User: The target is the DUF6985 domain-containing protein from Ktedonobacter racemifer.

Target sequence: MNDSNQGLGSLQQHLDIPEWVFSDEEWVCSDEVSVNFFGGKPLRFVITDPLPNPNLVQQIERALQNFFQLDTHYRDSLSDLVYESYEKTLDAVDMDPLELSTKEDIWKYVYPTEVYISQRDRRDEAIYVQVACECEWEVEHGLQLVFKDGARITRVSQQDGHLTTADAYDIPDSEDPLLSAI

Starting minibinder: RVTKEELEEALEELKRMAREGAPPEAIRRMIEEIKEMMKQIPWAKYPHFFIKAMKVIQLIERALEQ

This is the structural model for those sequences.
């Protein structure tokens, strides 16, 4: 009897993978909600983790409360980061420059589409709010803006699914310029 | 090049490999193949799909490290 259980274990490698990964179930999606960061533009929010965990629910609620406090003044304070992402693309693909009177004008070329709420899968395991955007300078991959705990910017890049530069380049959090400044 | 449908098929294969307990090296190779495929498809048109795909990959990678 016990040998058959051990035999099953040896025939299948045991991987601690959440069952929802194998499910066709859709993520929890909100109605469109006004987002002050984008001047009241309504956006849909998508929670990418299952919600039976009450501790996770509380962390998500706090991250959302923080994110909804961000406004266009805070957005404009991030213009240098978005402009830097634009400049990297401009240099790489030899495109015509966008018409900009100030760096804050870069936001005219950014079009948010959806907001994703995710727990980082390791390290701090905090909740991150990730805004997916289309933008004029990177048509195929767009732009992502990622906020730890919904409050502090941790990544501005083309969309690549990484919540932090530390994850994207597999470097320590202490070497991530945005994450380490928190 | 690579189509979204081909990527979807590769993701389903990865899920099957993980569920059936394929050797970790085989799973890692499939993950790298999928990551290369993802670079060839426009994320801006399918952000919901790509975020889900990355989450699946990350959770499987986490499991392999244990």
């Amino acid at each position: 009897m016990n040998d058959s259980n051990q035999g099953l274990g040896s025939l299948q490698q045991h991987l601690d993978i959440p069952e929802w990964v194998f499910s066709d179930e859709e993520w929890v999606c909100s109605d469109e909600v006004s987002v002050n960061f984008f001047g009241g533009k309504p956006l849909r929010f998508v929670i990418t983790d299952p919600l039976p965990n009450p501790n996770l629910v509380q962390q998500i609620e706090r991250a959302l409360q923080n994110f909804f406090q961000l406004d266009t003044h805070y957005r404009d304070s991030l213009s240098d980061l978005v402009y830097e992402s634009y400049e990297k693309t401009l240099d790489a693909v030899d495109m015509d420059p966008l018409e900009l009177s100030t760096k804050e004008d870069i936001w005219k070329y950014v079009y948010p589409t959806e907001v994703y709420i995710s727990q980082r899968d390791r390290r701090d395991e905090a909740i991150y709010v990730q805004v997916a955007c289309e933008c004029e300078w990177e048509v195929e991959h767009g732009l992502q803006l990622v906020f730890k705990d919904g409050a502090r910017i941790t990544r501005v890049s083309q969309q690549d699914g990484h919540l932090t530069t530390a994850d994207a380049y597999d470097i320590p959090d202490s070497e991530d310029p945005l994450l380490s400044a928190i | 090049r690579v189509t979204k449908e081909e990527l979807e098929e590769a993701l389903e294969e990865l899920k099957r490999m993980a569920r059936e307990g394929a050797p970790p090296e085989a799973i890692r190779r499939m993950i790298e193949e999928i990551k290369e495929m993802m670079k060839q498809i426009p994320w801006a048109k399918y952000p919901h799909f790509f975020i889900k795909a990355m989450k699946v990959i990350q959770l499987i990678e986490r499991a392999l490290e244990q």

Model: All structures and binding outcomes here are a model's in silico predictions, not measurements.

User: The first step mutates the binder with P23S, I51V and K55E. Pro23 has no stable contact, and Ile51 rests against the target's Trp27 and Tyr116. Lys55 touches target Trp20, forms a salt bridge with Asp49 and hydrogen-bonds to the Gln119 backbone. What happens?

Model: The predicted effect is strongly negative, and the binder cannot be placed reliably. Glutamate at 55 may repel target Asp49, though no mutation is tested alone. The starting design remains the reference.

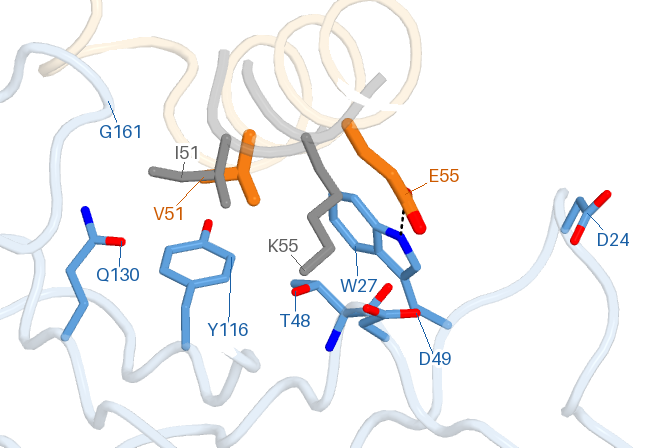
Binder K55E and I51V near target Trp27, Asp49 and Tyr116, with old side chains gray, new ones orange and target residues blue. In every panel, a dashed line is a polar contact in that particular model; the text goes by what most predictions agree on, which may be fewer bonds.

User: What about K35R, I41V and E65D? Lys35 has no lasting contact, loop residue Ile41 grazes target His141, and Glu65 forms a salt bridge with target Arg122.

Model: This design is far superior by the score and becomes the reference, carrying all three mutations forward. Arg35 and Asp65 hold no stable contacts, and Val41 only brushes target Glu140 and His141. Elsewhere, binder Arg1 now lies against Glu140, which Pro42 leaves, and binder Gln58 meets Asp121. These shifts don't clearly explain so large a gain.

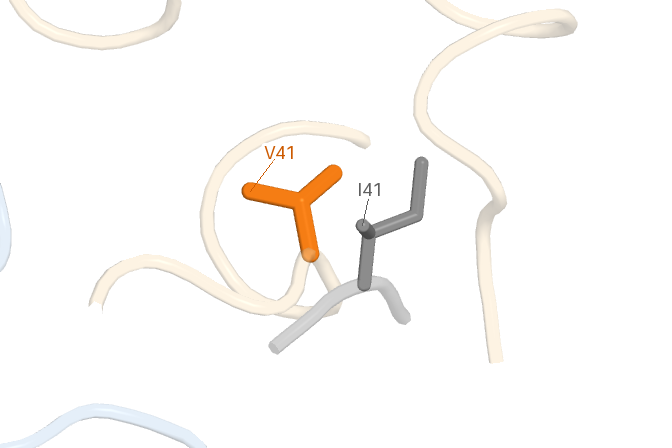
Binder I41V, with no target residue near enough to draw.

User: Next come A22V, K52Y and K55R. Ala22 has no regular partner. In helix 3, Lys52 lies against target Trp20 and Trp27 and bonds to the Glu25 backbone, while Lys55 touches Trp27 and bonds to the Gln119 backbone.

Model: They are expected to reduce affinity sharply. Val22 stays unengaged, Tyr52 contacts target Asp24 and Trp27, and Arg55 only skims Trp27, Thr48 and Asp49. Both backbone hydrogen bonds disappear. Lysine may suit these sites because its slim chain can lie along a ring while its amine reaches a backbone oxygen.

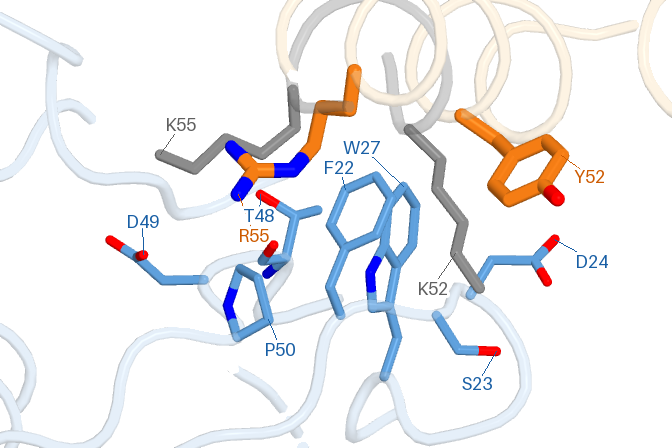
Binder K55R and K52Y beside target Asp24, Trp27, Thr48 and Asp49.

User: And E20T, K52N and M54V? Glu20 has no stable contact, Lys52 spans the target's two tryptophans and Glu25 backbone, and Met54 sits against target Gly161.

Model: The result is far inferior by the score. Thr20 grazes target Ser10 and Val54 grazes Gly161. Asn52 keeps only Trp27, and binder Lys55 loses its Trp27 contact and Gln119 bond. Asparagine may be too short to do lysine's job, though the blame cannot be divided.

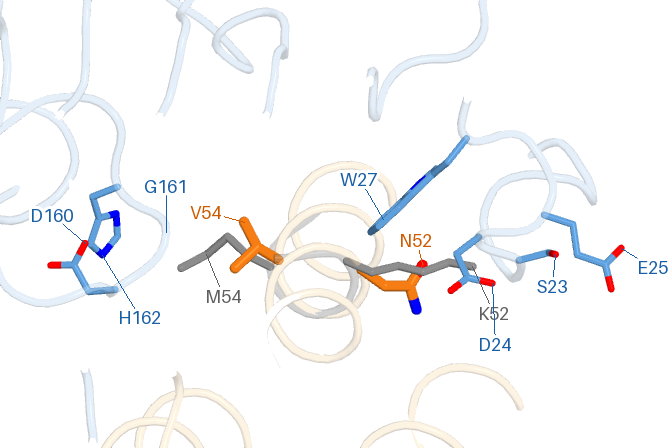
Binder K52N and M54V with target Glu25, Trp27 and Gly161.

User: How do R1Y, A63I and Q66L fare? Arg1 lies against target Glu140 in a salt bridge. At the binder's other end, Ala63 lightly touches target Leu15, Asp16 and Ile17, and Gln66 brushes Asp16.

Model: Their predicted effect is negative. Ile63 settles against target Ile17 and the Leu66 backbone bonds to Arg122, but Tyr1 holds no contact. The new contacts perhaps fail to repay the lost charge pair.

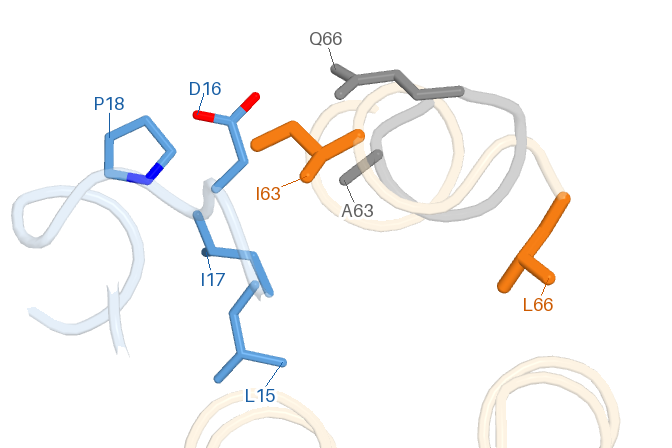
Binder A63I and Q66L near target Leu15, Asp16 and Ile17.

User: Take R19G with L59R. Arg19 in helix 1 leans on target Phe22, and Leu59 in helix 3 covers target Pro18, Trp20 and Val21.

Model: Affinity is expected to fall steeply. Neither new residue keeps a stable contact, and the binder shifts position. Glycine offers Phe22 no side chain and can weaken a helix, while arginine brings charge to a hydrophobic patch. Either could be responsible.

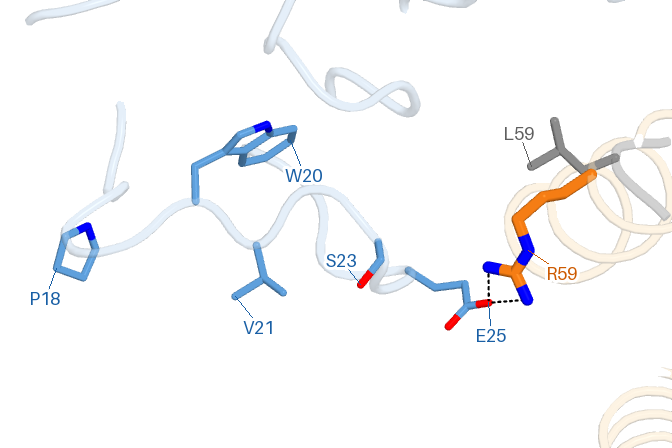
Binder L59R facing target Pro18, Trp20 and Val21.

User: What of K39R and K52L? Lys39, in helix 2, bonds through its backbone to target His141. Lys52 has its contacts with target Trp20, Trp27 and Glu25.

Model: By the score, this pair is much inferior. Arg39 preserves the backbone bond. Leu52 touches target Ser23 and Trp27 but loses Trp20 and the Glu25 bond, and binder His48 no longer lies snugly against Tyr116. Hydrophobic bulk at 52 seems a poor substitute for a long chain with a hydrogen-bonding tip.

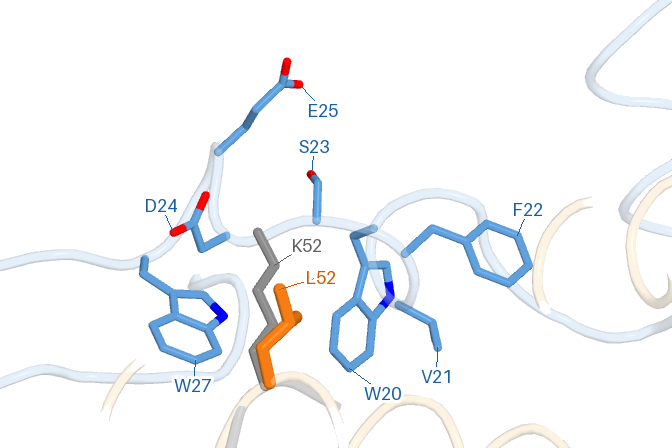
Binder K52L among target Trp20, Ser23, Glu25 and Trp27.

User: Now R1K, K39E and Q58M. Arg1 pairs with target Glu140, the Lys39 backbone bonds to target His141, and Gln58 rests on target Asp121.

Model: These are expected to reduce affinity. Glu39 and Met58 retain the old contacts, but Lys1 lets go of Glu140 despite its positive charge. Arginine's broad guanidinium group may hold that carboxylate better, and a new acid at 39 may also be unwelcome on this acidic target.

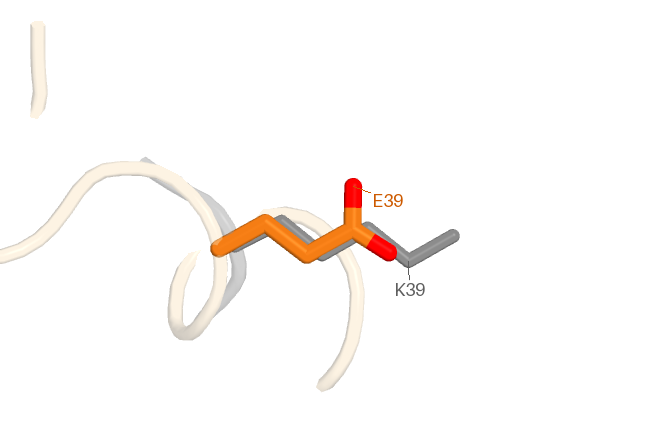
Binder K39E, with no target residue within drawing range.

User: Consider W43R, K52Y and A63R. Loop residue Trp43 makes a backbone-to-backbone bond with target Glu140 and covers His141, Gln159, Asp160 and Gly161. Lys52 sits on the target's tryptophans and bonds to Glu25, and Ala63 skims target Leu15 to Ile17.

Model: A large negative effect is predicted. Arg43 keeps the backbone bond and adds hydrogen bonds to target His141, Gln158 and Gln159, but gives up Asp160 and Gly161. Tyr52 again loses Trp20 and Glu25, and Arg63 finds no partner. Extra polar bonds may not replace a broad ring, although the mutation at 52 could also account for the drop.

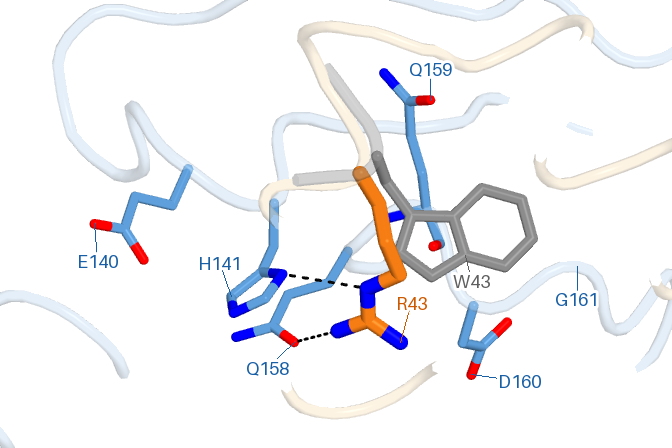
Binder W43R beside target Glu140, His141, Gln158 and Gln159.

User: What do A44L and I51L do? Ala44 bonds backbone to backbone with target Glu140 and touches His141. Ile51 lies against target Trp27 and Tyr116.

Model: The design is inferior by the score. Leu44 adds target Glu134 and Gly142 to its contacts, and Leu51 keeps both aromatic partners. However, binder Lys39 and His48 lose their backbone bonds to His141 and Tyr116. The added bulk at 44 or the altered shape at 51 may nudge these neighbors out of place.

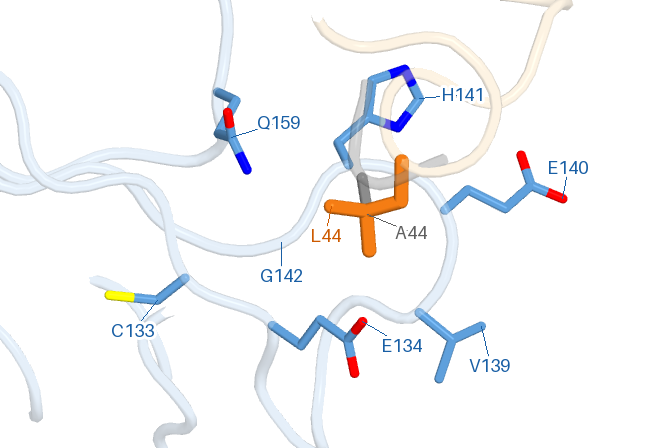
Binder A44L with target Glu134, Glu140, His141 and Gly142.

User: Here are K52V, K55Q and Q58N, all in helix 3. The lysines share target Trp27 and bond to the Glu25 and Gln119 backbones, while Gln58 touches target Asp121.

Model: Predicted affinity drops greatly, and no dependable binding arrangement emerges, so there are no contacts to interpret. Shortening three side chains and removing two positive charges plausibly leaves too little grip on an acidic surface.

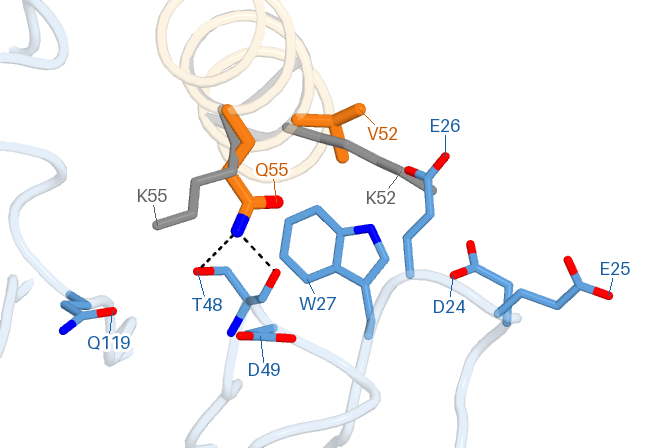
Binder K55Q and K52V near target Glu25, Trp27, Asp49 and Gln119.

User: How about R19I, I27M and W43Y? Arg19 touches target Phe22, Ile27 has no stable target contact, and Trp43 covers target His141 and Gln159 to Gly161.

Model: The predicted effect is heavily negative. Ile19 keeps Phe22 and adds target Leu8, while Met27 stays unengaged. Tyr43 retains most of tryptophan's contacts but misses Gly161, and binder Arg1 loses its Glu140 salt bridge. The smaller ring may cover too little, though the other mutations could contribute.

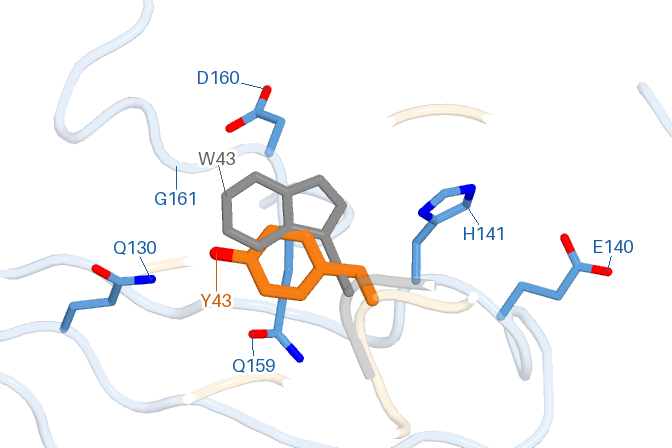
Binder W43Y against target His141, Gln159, Asp160 and Gly161.

User: And I27A with L59I? Ile27, in helix 2, has no regular target partner, while Leu59 contacts target Pro18, Trp20 and Val21.

Model: This comes out far inferior by the score. Ala27 still has no partner. Ile59 keeps Trp20 and Val21 but loses Pro18, and binder His48 loosens against Tyr116. The patch may prefer leucine's shape, or trimming residue 27 may unsettle the binder's own helices.

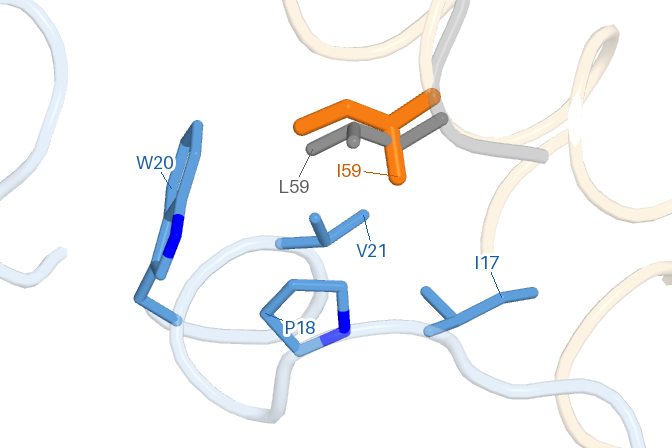
Binder L59I beside target Pro18, Trp20 and Val21.

User: Suppose T3S accompanies K52Y and K55R. Thr3 has no stable contact, and the lysines have their target tryptophan contacts and bonds to the Glu25 and Gln119 backbones.

Model: A marked reduction in affinity is expected. Ser3 stays unengaged. Tyr52 spreads over target Phe22 to Asp24 and Trp27, bonding to the Phe22 backbone, and Arg55 forms a salt bridge with Asp49. Yet both original backbone bonds vanish, and binder Trp43 slips from His141 and Gln159. This pair has now fared badly with different companions, which suggests it is the cause.

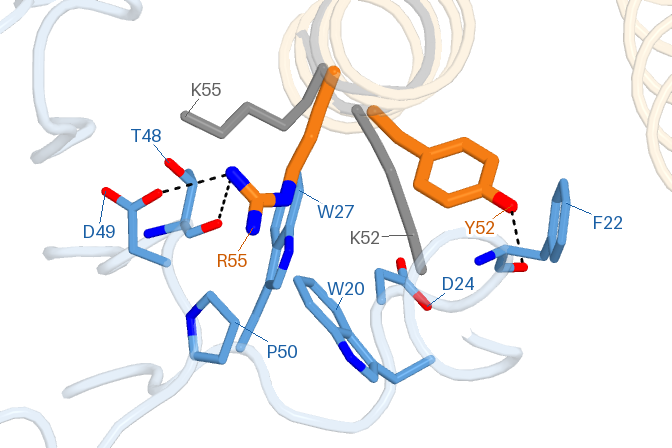
Binder K55R and K52Y with target Phe22, Asp24, Trp27 and Asp49.

User: What follows from P47G, Q58R and Q66L? Pro47, early in helix 3, rests on target Ala132. Gln58 touches target Asp121, and Gln66 grazes target Asp16.

Model: The predicted effect is large and negative. Arg58 keeps Asp121 and adds bonds to target His162 and the Gly161 backbone. Gly47 loses Ala132 and merely brushes Tyr116, and Leu66 has no partner. Exchanging rigid proline for flexible glycine may loosen the helix's start, but that mutation is not isolated.

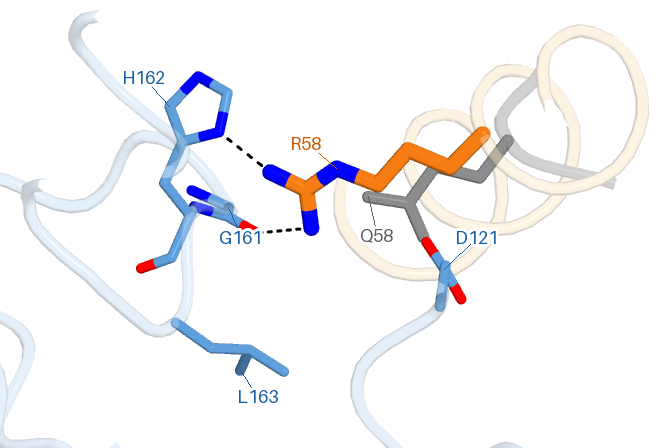
Binder Q58R near target Asp121, Gly161 and His162.

User: What about I51V and M54V? Ile51 sits against target Trp27 and Tyr116, and Met54 against target Gly161.

Model: Together they are expected to enhance affinity, and this design becomes the reference. Val51 keeps both aromatic partners, while Val54 only grazes Gly161. Smaller side chains may let helix 3 seat more comfortably, though the contacts don't show why. Each mutation appeared earlier in a losing design, which casts more suspicion on its companions there, particularly the lysine replacements.

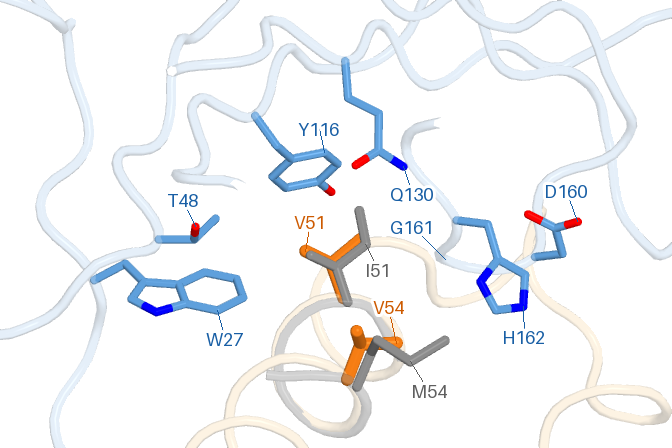
Binder I51V and M54V facing target Trp27, Tyr116 and Gly161.

User: Which design is best overall, and what does this target want?

Model: The best carries K35R, I41V, E65D, I51V and M54V. It is far superior to the start by the score, with a confidently predicted interface.

Final sequence: RVTKEELEEALEELKRMAREGAPPEAIRRMIEEIREMMKQVPWAKYPHFFVKAVKVIQLIERALDQ

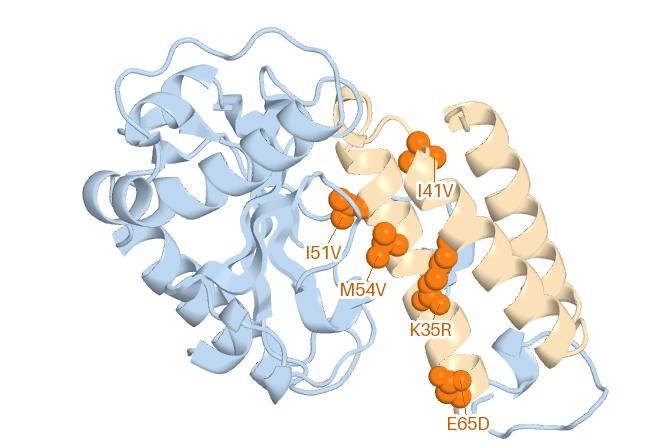
The final complex, with the target pale blue, the binder pale orange and side chains that differ from the start as orange spheres.

The predictions favor lysines at binder positions 52 and 55, lying along the target's Trp20 and, for Lys52, Trp27. Their tips reach the Glu25 and Gln119 backbones and Asp49. Nearby, binder His48 engages target Trp27, Val46, Glu114 and Tyr116, and compact valines suit 51 and 54 as a pair. Leucine is favored at 59 against target Trp20 and Val21, with Arg19 helping to cover Phe22.

In the binder's loop, the predictions favor a broad tryptophan at 43 and a small alanine at 44, both bonded through their backbones to target Glu140, which also pairs with binder Arg1. They argue against replacing either lysine, charging position 59, putting glycine at 19 or 47, or trading established backbone bonds for extra contacts. Since the mutations always came in groups, each single-position preference remains an inference.